The target was rubredoxin from Bacillota.

Target sequence: MMEQTFEVQPCGVKYICDTCGEGELLPNGKNDWSAEQKPFEHECTECGQKKMFSEKYPLVRYKNVDE

Starting minibinder: GGNGPPKLDMTVKNSDMDYDELMDLAGDSATLTIKSKNRIRVIFTVDGKDTTYNITDATIDEKENTITFIITYNGKKAEYFAKYELN

A model of the two together, with the target as the first chain:
Amino acid sequence: MMEQTFEVQPCGVKYICDTCGEGELLPNGKNDWSAEQKPFEHECTECGQKKMFSEKYPLVRYKNVDE
Amino acid sequence: GGNGPPKLDMTVKNSDMDYDELMDLAGDSATLTIKSKNRIRVIFTVDGKDTTYNITDATIDEKENTITFIITYNGKKAEYFAKYELN
């Protein structure tokens, strides 16, 4: 394969609680590996609402510079 | 590549870092170069200064166009997952 080079820029991503709108959802360490797509339990820092995700928040997503 | 620019979507996956640590590593921009079947070079740019990681144990799947690799930063591991398009 010839060398392929990609130029990208980062975007930090937090998930704000859908229930209270004030807290962040952060991993609480309680994973459900029987959940095929969303094993990572997150919990709101303010109200305690729980939600399962496919990735651990916070995260960084990179997008192409020219897009 | 004659059919437009190649594209890369990349995320940090299964990181033990908090938000501030992730953004410190990420910097202002990054360049990823596929060197060979398991070798990539990743350059993070912070205020015009580059930090280079030469990774020799990347997992590259040319059928699925995916790349998985690990960077150790301040004693913590960040797992990266990328999917690319060659146009």
């Amino acid at each position: 394969m010839m060398e392929q080079t990609f130029e990208v820029q980062p975007c930090g991503v937090k998930y704000i609680c859908d229930t209270c709108g004030e807290g962040e959802l952060l991993p609480n360490g309680k994973n459900d590996w029987s959940a095929e797509q969303k094993p990572f339990e997150h919990e709101c820092t303010e109200c305690g609402q729980k939600k399962m995700f496919s990735e651990k928040y916070p995260l960084v997503r990179y997008k192409n510079v020219d897009e | 590549g004659g059919n437009g620019p190649p594209k890369l979507d990349m995320t940090v996956k299964n990181s033990d870092m908090d938000y501030d640590e992730l953004m410190d590593l990420a910097g202002d921009s990054a360049t990823l170069t596929i060197k060979s079947k398991n070798r990539i070079r990743v350059i993070f740019t912070v205020d015009g200064k580059d930090t280079t990681y030469n990774i020799t144990d990347a997992t590259i799947d040319e059928k699925e166009n995916t790349i998985t690799f690990i960077i150790t930063y301040n004693g913590k591991k960040a797992e990266y997952f990328a999917k690319y398009e060659l146009n």

Every structure and binding outcome described here was predicted by computation, not measured.

The first mutant, L22Q, was modelled with the target and seemed to bind about as well as the starting design, which remained the baseline. The binder's helix residue Leu22 had rested against target Pro58, Leu59 and Val60. Glutamine kept only Val60 but hydrogen-bonded to its backbone, perhaps making up for the lost packing.

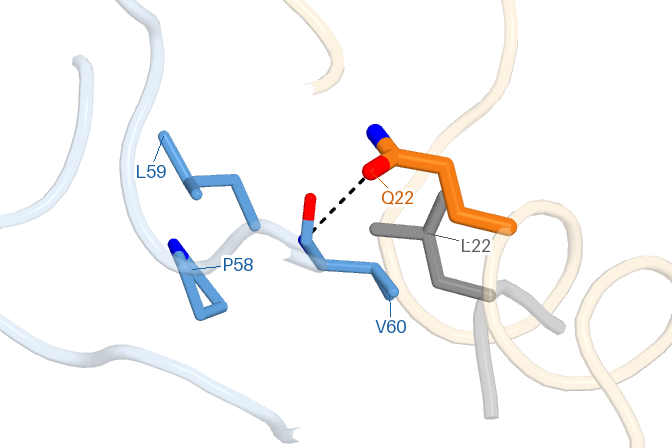
L22Q beside target Pro58, Leu59 and Val60, with the old side chain gray, the new one orange and target residues blue. The close-ups each come from a single predicted structure, whose polar contacts are dashed; the text follows the consensus of the predictions, so the two can differ.

In M10F versus the baseline, the predicted binding advantage went to the baseline. Met10, on the binder's first strand, had paired backbones with target Tyr62 and packed against it. With phenylalanine, the binder could not be placed reliably, so a rigid ring may not fit where flexible methionine did.

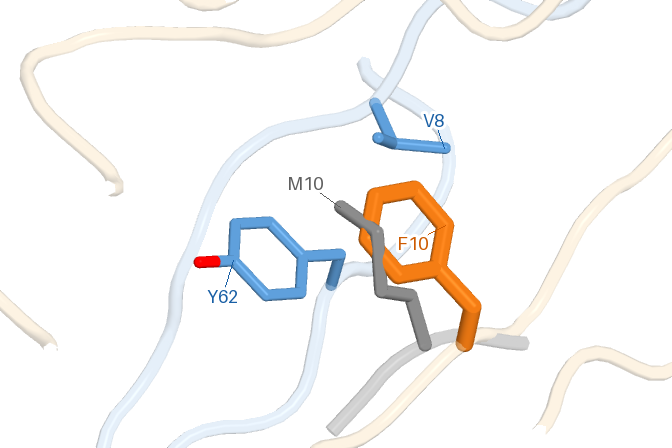
M10F with target Val8 and Tyr62.

Once T31K was made, the predicted interaction stayed about as strong as before, and the change was not kept. Thr31, on the binder's second strand, had only grazed target Thr5, Phe6 and Glu7. The longer lysine lay against Glu7, but formed no salt bridge despite its opposite charge.

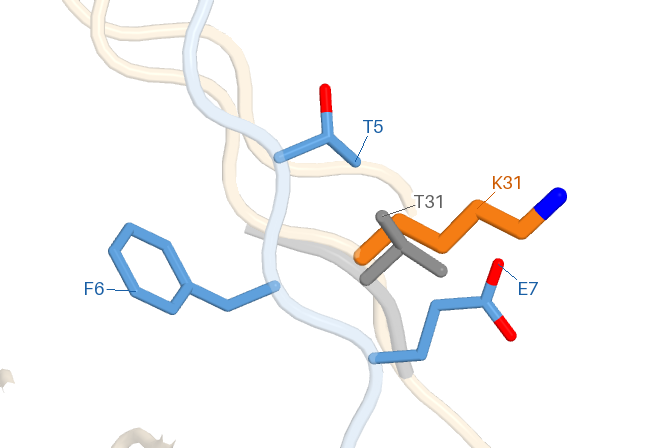
T31K alongside target Thr5, Phe6 and Glu7.

The predicted affinity of the double mutant M10E and E62I sank below the baseline. Binder Met10 had contacted target Tyr62, and binder Glu62, in a loop, had touched target Met1. The mutant gave no dependable bound arrangement. A charge at a hydrophobic position is a plausible cause, though neither change was tested alone.

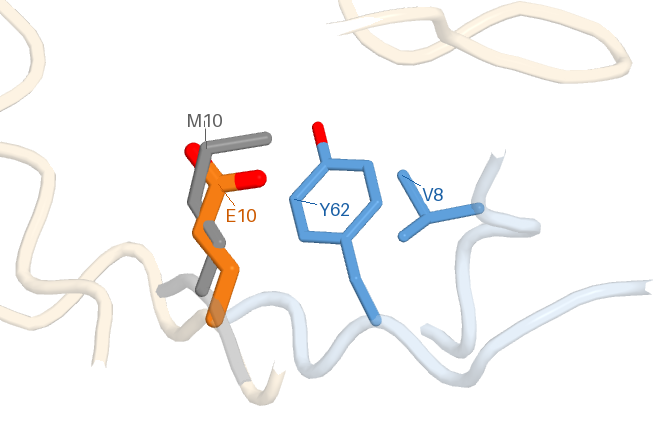
M10E near target Val8 and Tyr62.

With T11L on the binder, computed affinity increased, and this mutant became the baseline. Both side chains packed against target Arg61 from the first strand, but leucine may better suit the hydrocarbon stem of arginine. Nearby, binder Asp9 gained a salt bridge to that same arginine and binder Lys13 reached target Ser54, so part of the benefit may have been indirect.

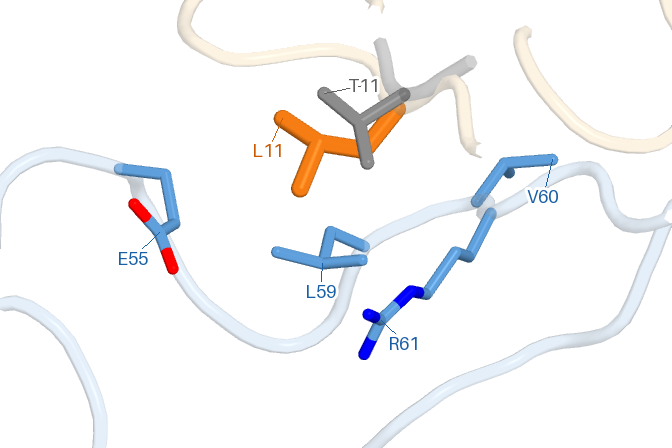
T11L among target Glu55, Leu59, Val60 and Arg61.

Modelled on this new baseline, L22Q again seemed to make little difference to binding and was left out. Here binder Leu22 had only brushed target Val60. Glutamine packed against it and hydrogen-bonded to its backbone, a gain possibly cancelled by the cost of taking an amide out of water.

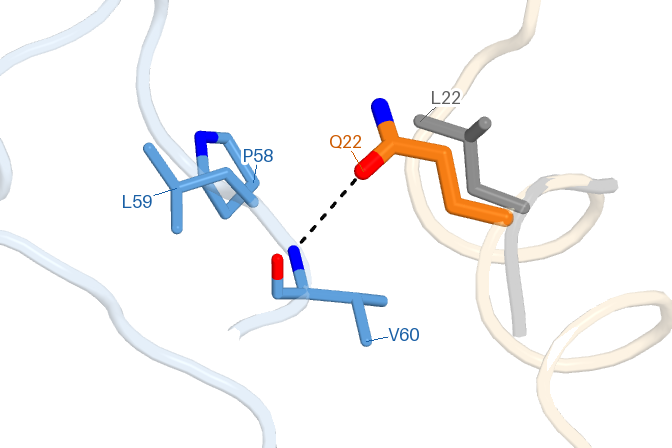
L22Q facing target Pro58, Leu59 and Val60.

Between A26V and the baseline, predicted binding favored the baseline. Alanine and valine at this binder helix position both touched target Pro10 and Tyr62, so the direct contacts do not explain the result. Valine's branched side chain may have crowded the site, and it generally suits helices less well.

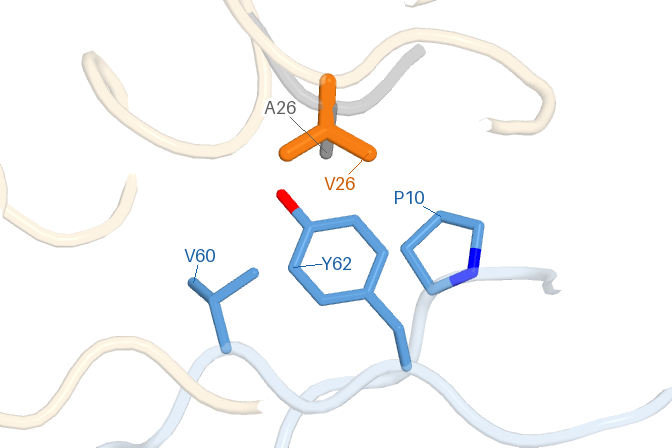
A26V next to target Pro10, Val60 and Tyr62.

Once D9Q was made, the modelled interaction weakened. Asp9, on the binder's first strand, had formed a salt bridge with target Arg61 and leaned on Lys63. Neutral glutamine lost both and merely skimmed target Tyr62 and Asn64, suggesting that this basic patch prefers a negative charge.

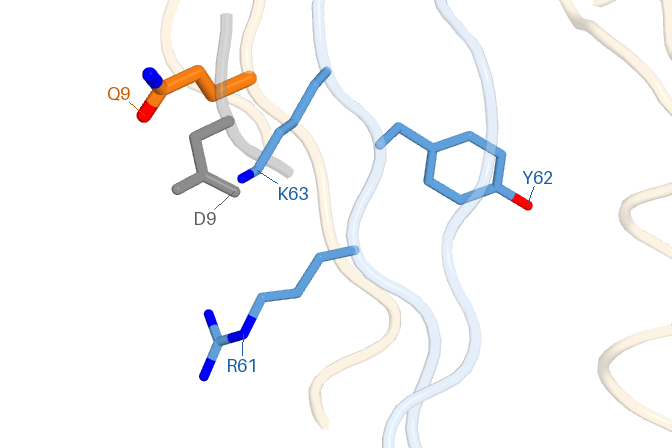
D9Q with target Arg61, Tyr62 and Lys63.

The P5A mutant's expected affinity stayed roughly level with the baseline, which was retained. Pro5, in the binder's opening loop, had made only glancing contact with target Asp66, and alanine had no lasting partner. There was apparently little to lose.

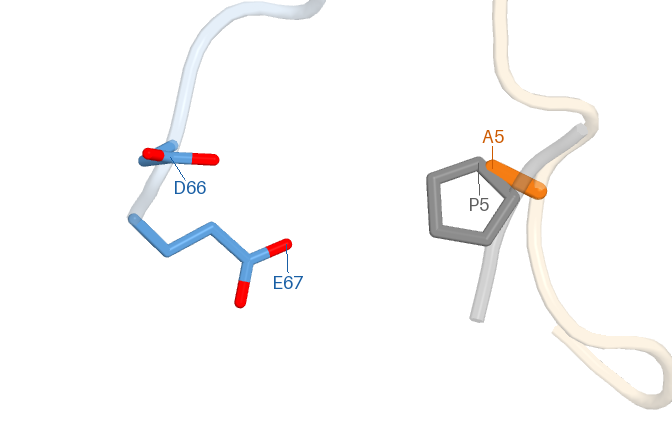
P5A near target Asp66 and Glu67.

With K7P and L8F together on the binder's first strand, computed affinity decreased. Proline gave up Lys7's salt bridge to target Glu67 and most of its contact with Asn64. Phenylalanine preserved Leu8's packing on target Phe6 and Val8 and its backbone hydrogen bond to Asn64. The lost charge, proline's poor fit in strands or the larger ring could each have been responsible.

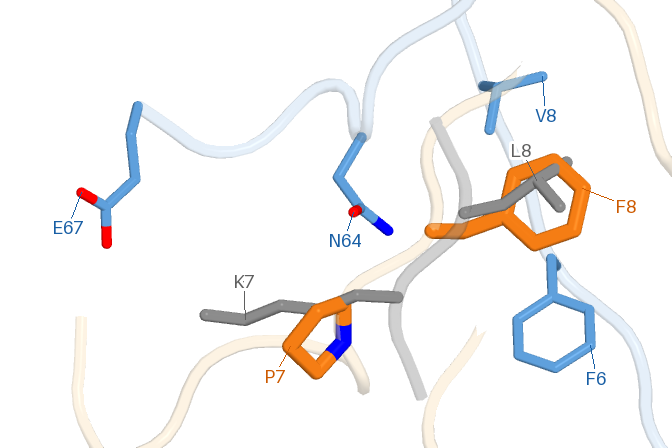
K7P and L8F with target Phe6, Val8, Asn64 and Glu67.

The G2P mutant, modelled in complex with the target, was seemingly a stronger binder and became the baseline. Neither glycine nor proline at this binder loop position touched the target consistently, so contacts offer no explanation. Proline might have helped by stiffening a floppy end of the chain.

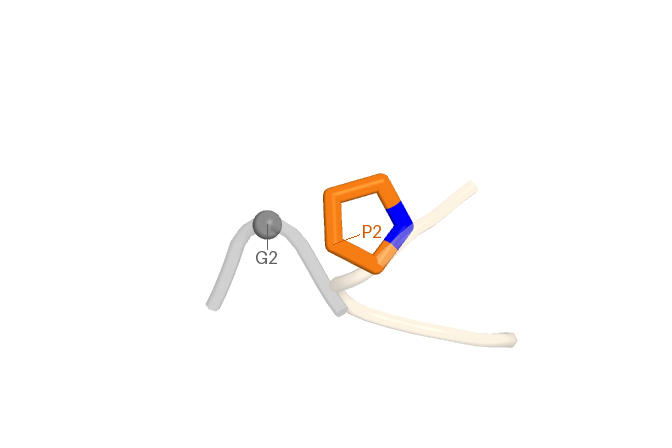
G2P, with the old binder laid onto the new pose and no target residue close enough to draw.

S36G versus the baseline was roughly a tie in predicted binding, and serine stayed. Ser36, on the binder's second strand, had no regular contact with the target, and glycine came only faintly within reach of target Met1. The side chain seemed to contribute little.

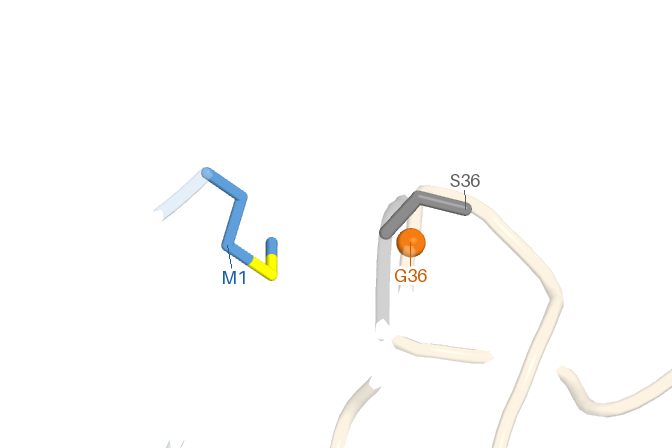
S36G beside target Met1.

Once Y84E was made, the predicted interaction was undermined. Tyr84, on the binder's seventh strand, had packed against target Phe6. Glutamate still touched that ring and added a hydrogen bond to target Gln4, but binder Leu32 lost its packing on Phe6, as did binder Leu86 on Gln4. The polar bond probably could not replace an aromatic ring's support for this cluster.

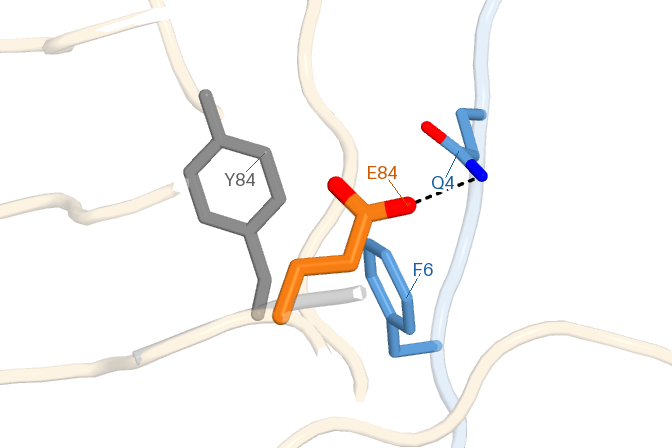
Y84E with target Gln4 and Phe6.

For the mutant combining I34T and K35T, predicted affinity rose above the baseline, and both second-strand changes were carried forward. Thr34 kept Ile34's backbone pairing with target Gln4, traded packing on Gln4 and Phe6 for Met1, and added hydrogen bonds to the target backbone at Met2 and Gln4. Thr35 surrendered Lys35's salt bridge to target Glu3, while binder Asp16 gained one to target Lys56. A better grip on the target's N-terminus may have outweighed the losses, but neither change can be credited alone.

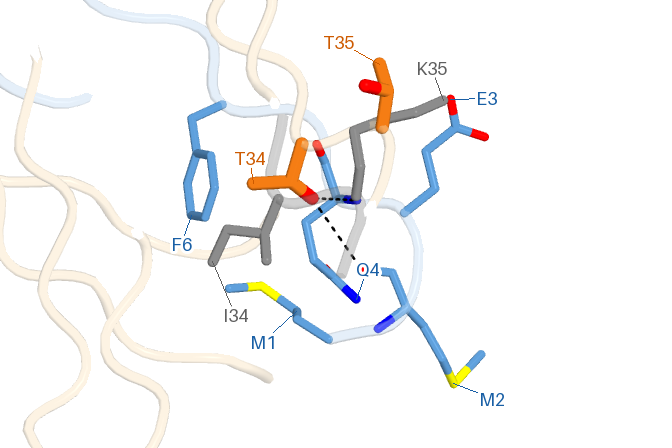
I34T and K35T along target Met1, Met2, Glu3, Gln4 and Phe6.

With D9N on the binder, computed affinity fell far below the baseline. Asparagine is nearly the same shape as aspartate but uncharged, and it lost the salt bridge to target Arg61, only brushing Tyr62 and Lys63. Together with D9Q, this pointed to charge as the important feature here.

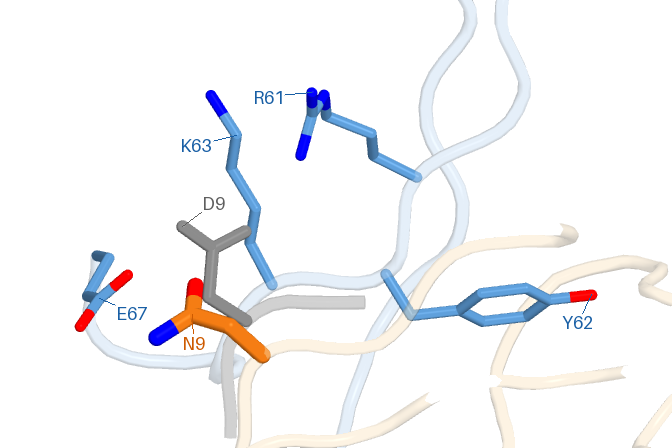
D9N among target Arg61, Tyr62, Lys63 and Glu67.

The L32F mutant appeared to be a weaker binder in the modelled complex. On the binder's second strand, phenylalanine kept leucine's backbone pairing and packing with target Phe6. Farther away, the helix shifted its contacts toward target Leu59 and Val60, and binder Asp16 lost its bridge to target Lys56. The extra bulk may have altered how the binder sat.

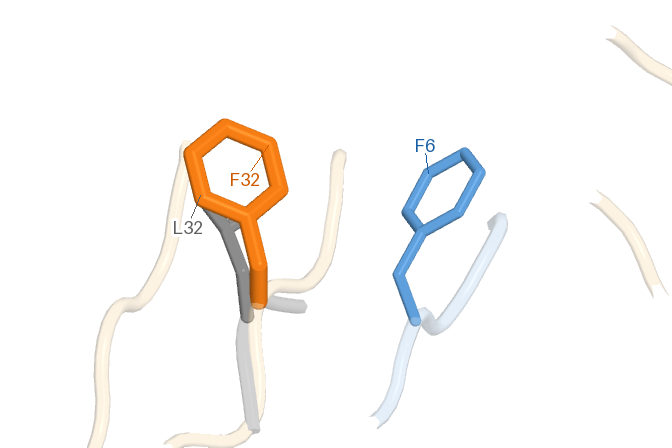
L32F against target Phe6.

Comparing Y84L with the baseline gave the baseline a large advantage in predicted binding. Binder Tyr84 had by now been touching both Met1 and Phe6 of the target, whereas leucine reached only Phe6. The bridge from binder Asp16 to target Lys56 also disappeared. Since glutamate had fared poorly too, the position probably needs tyrosine's long, flat ring.

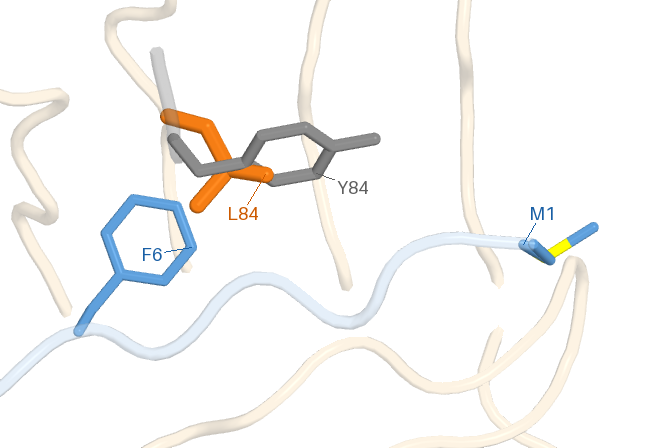
Y84L near target Met1 and Phe6.

Once T34S and E62L were made together, the computed interaction weakened. Binder Ser34 retained backbone pairing with target Gln4 but, despite its hydroxyl, lost threonine's other hydrogen bonds and its packing on Met1. Binder Leu62 still touched target Met1 but lacked glutamate's hydrogen bond to that residue's backbone. Either change could have loosened the hold on the N-terminus.

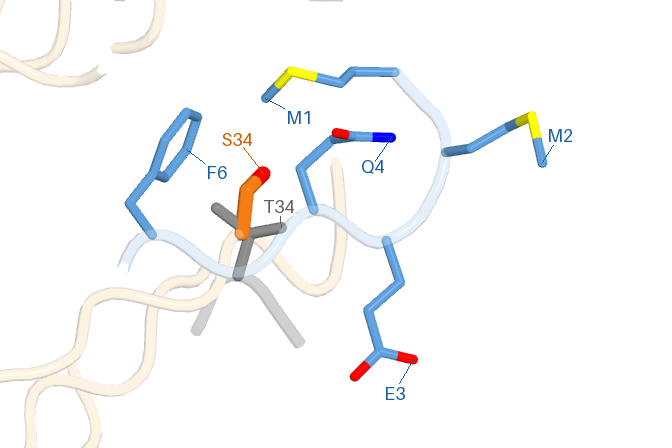
T34S with target Met1, Met2, Glu3, Gln4 and Phe6.

The best design overall carried G2P, T11L, I34T and K35T. It was predicted to bind far better than the starting design, with a confidently modelled interface.

Final sequence: GPNGPPKLDMLVKNSDMDYDELMDLAGDSATLTTTSKNRIRVIFTVDGKDTTYNITDATIDEKENTITFIITYNGKKAEYFAKYELN

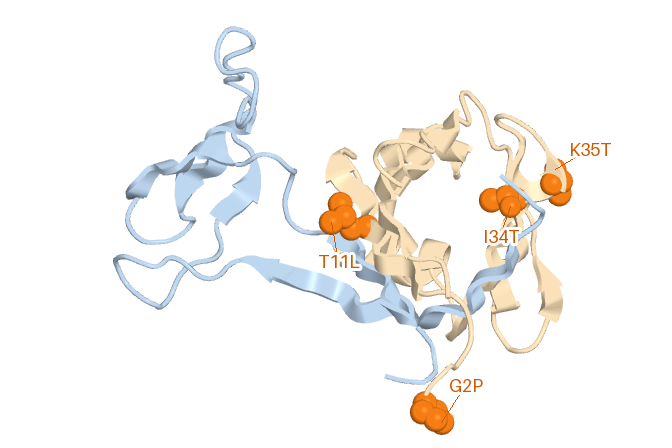
The whole final complex, with the target pale blue, the binder pale orange and side chains that differ from the start as orange spheres.

The predictions favored a binder that paired backbones with the target along two stretches: binder Met10 and Val12 with target Tyr62 and Val60, and binder Ala30, Leu32 and Thr34 with target Val8, Phe6 and Gln4. Around that framework, side-chain size seemed to matter. Target Tyr62 was best served by flexible methionine at binder position 10 and small alanine at 26, and target Phe6 by leucine at 32 and aromatic tyrosine at 84.

At target Arg61, the predictions favored a negatively charged Asp9 beside a hydrophobic Leu11 on the binder. At the target's N-terminus, they favored side chains able both to pack and to hydrogen-bond, namely binder Thr34 (introduced with Thr35) and Glu62, although that evidence came from paired changes. Binder Pro2 helped without steady contact, while the changes tried at 5, 22, 31 and 36 mattered little.

The changes to avoid, by these predictions, were neutralizing binder position 9, putting phenylalanine at 10, enlarging 26 or 32, and removing the ring at 84, along with the pairs M10E with E62I, K7P with L8F, and T34S with E62L.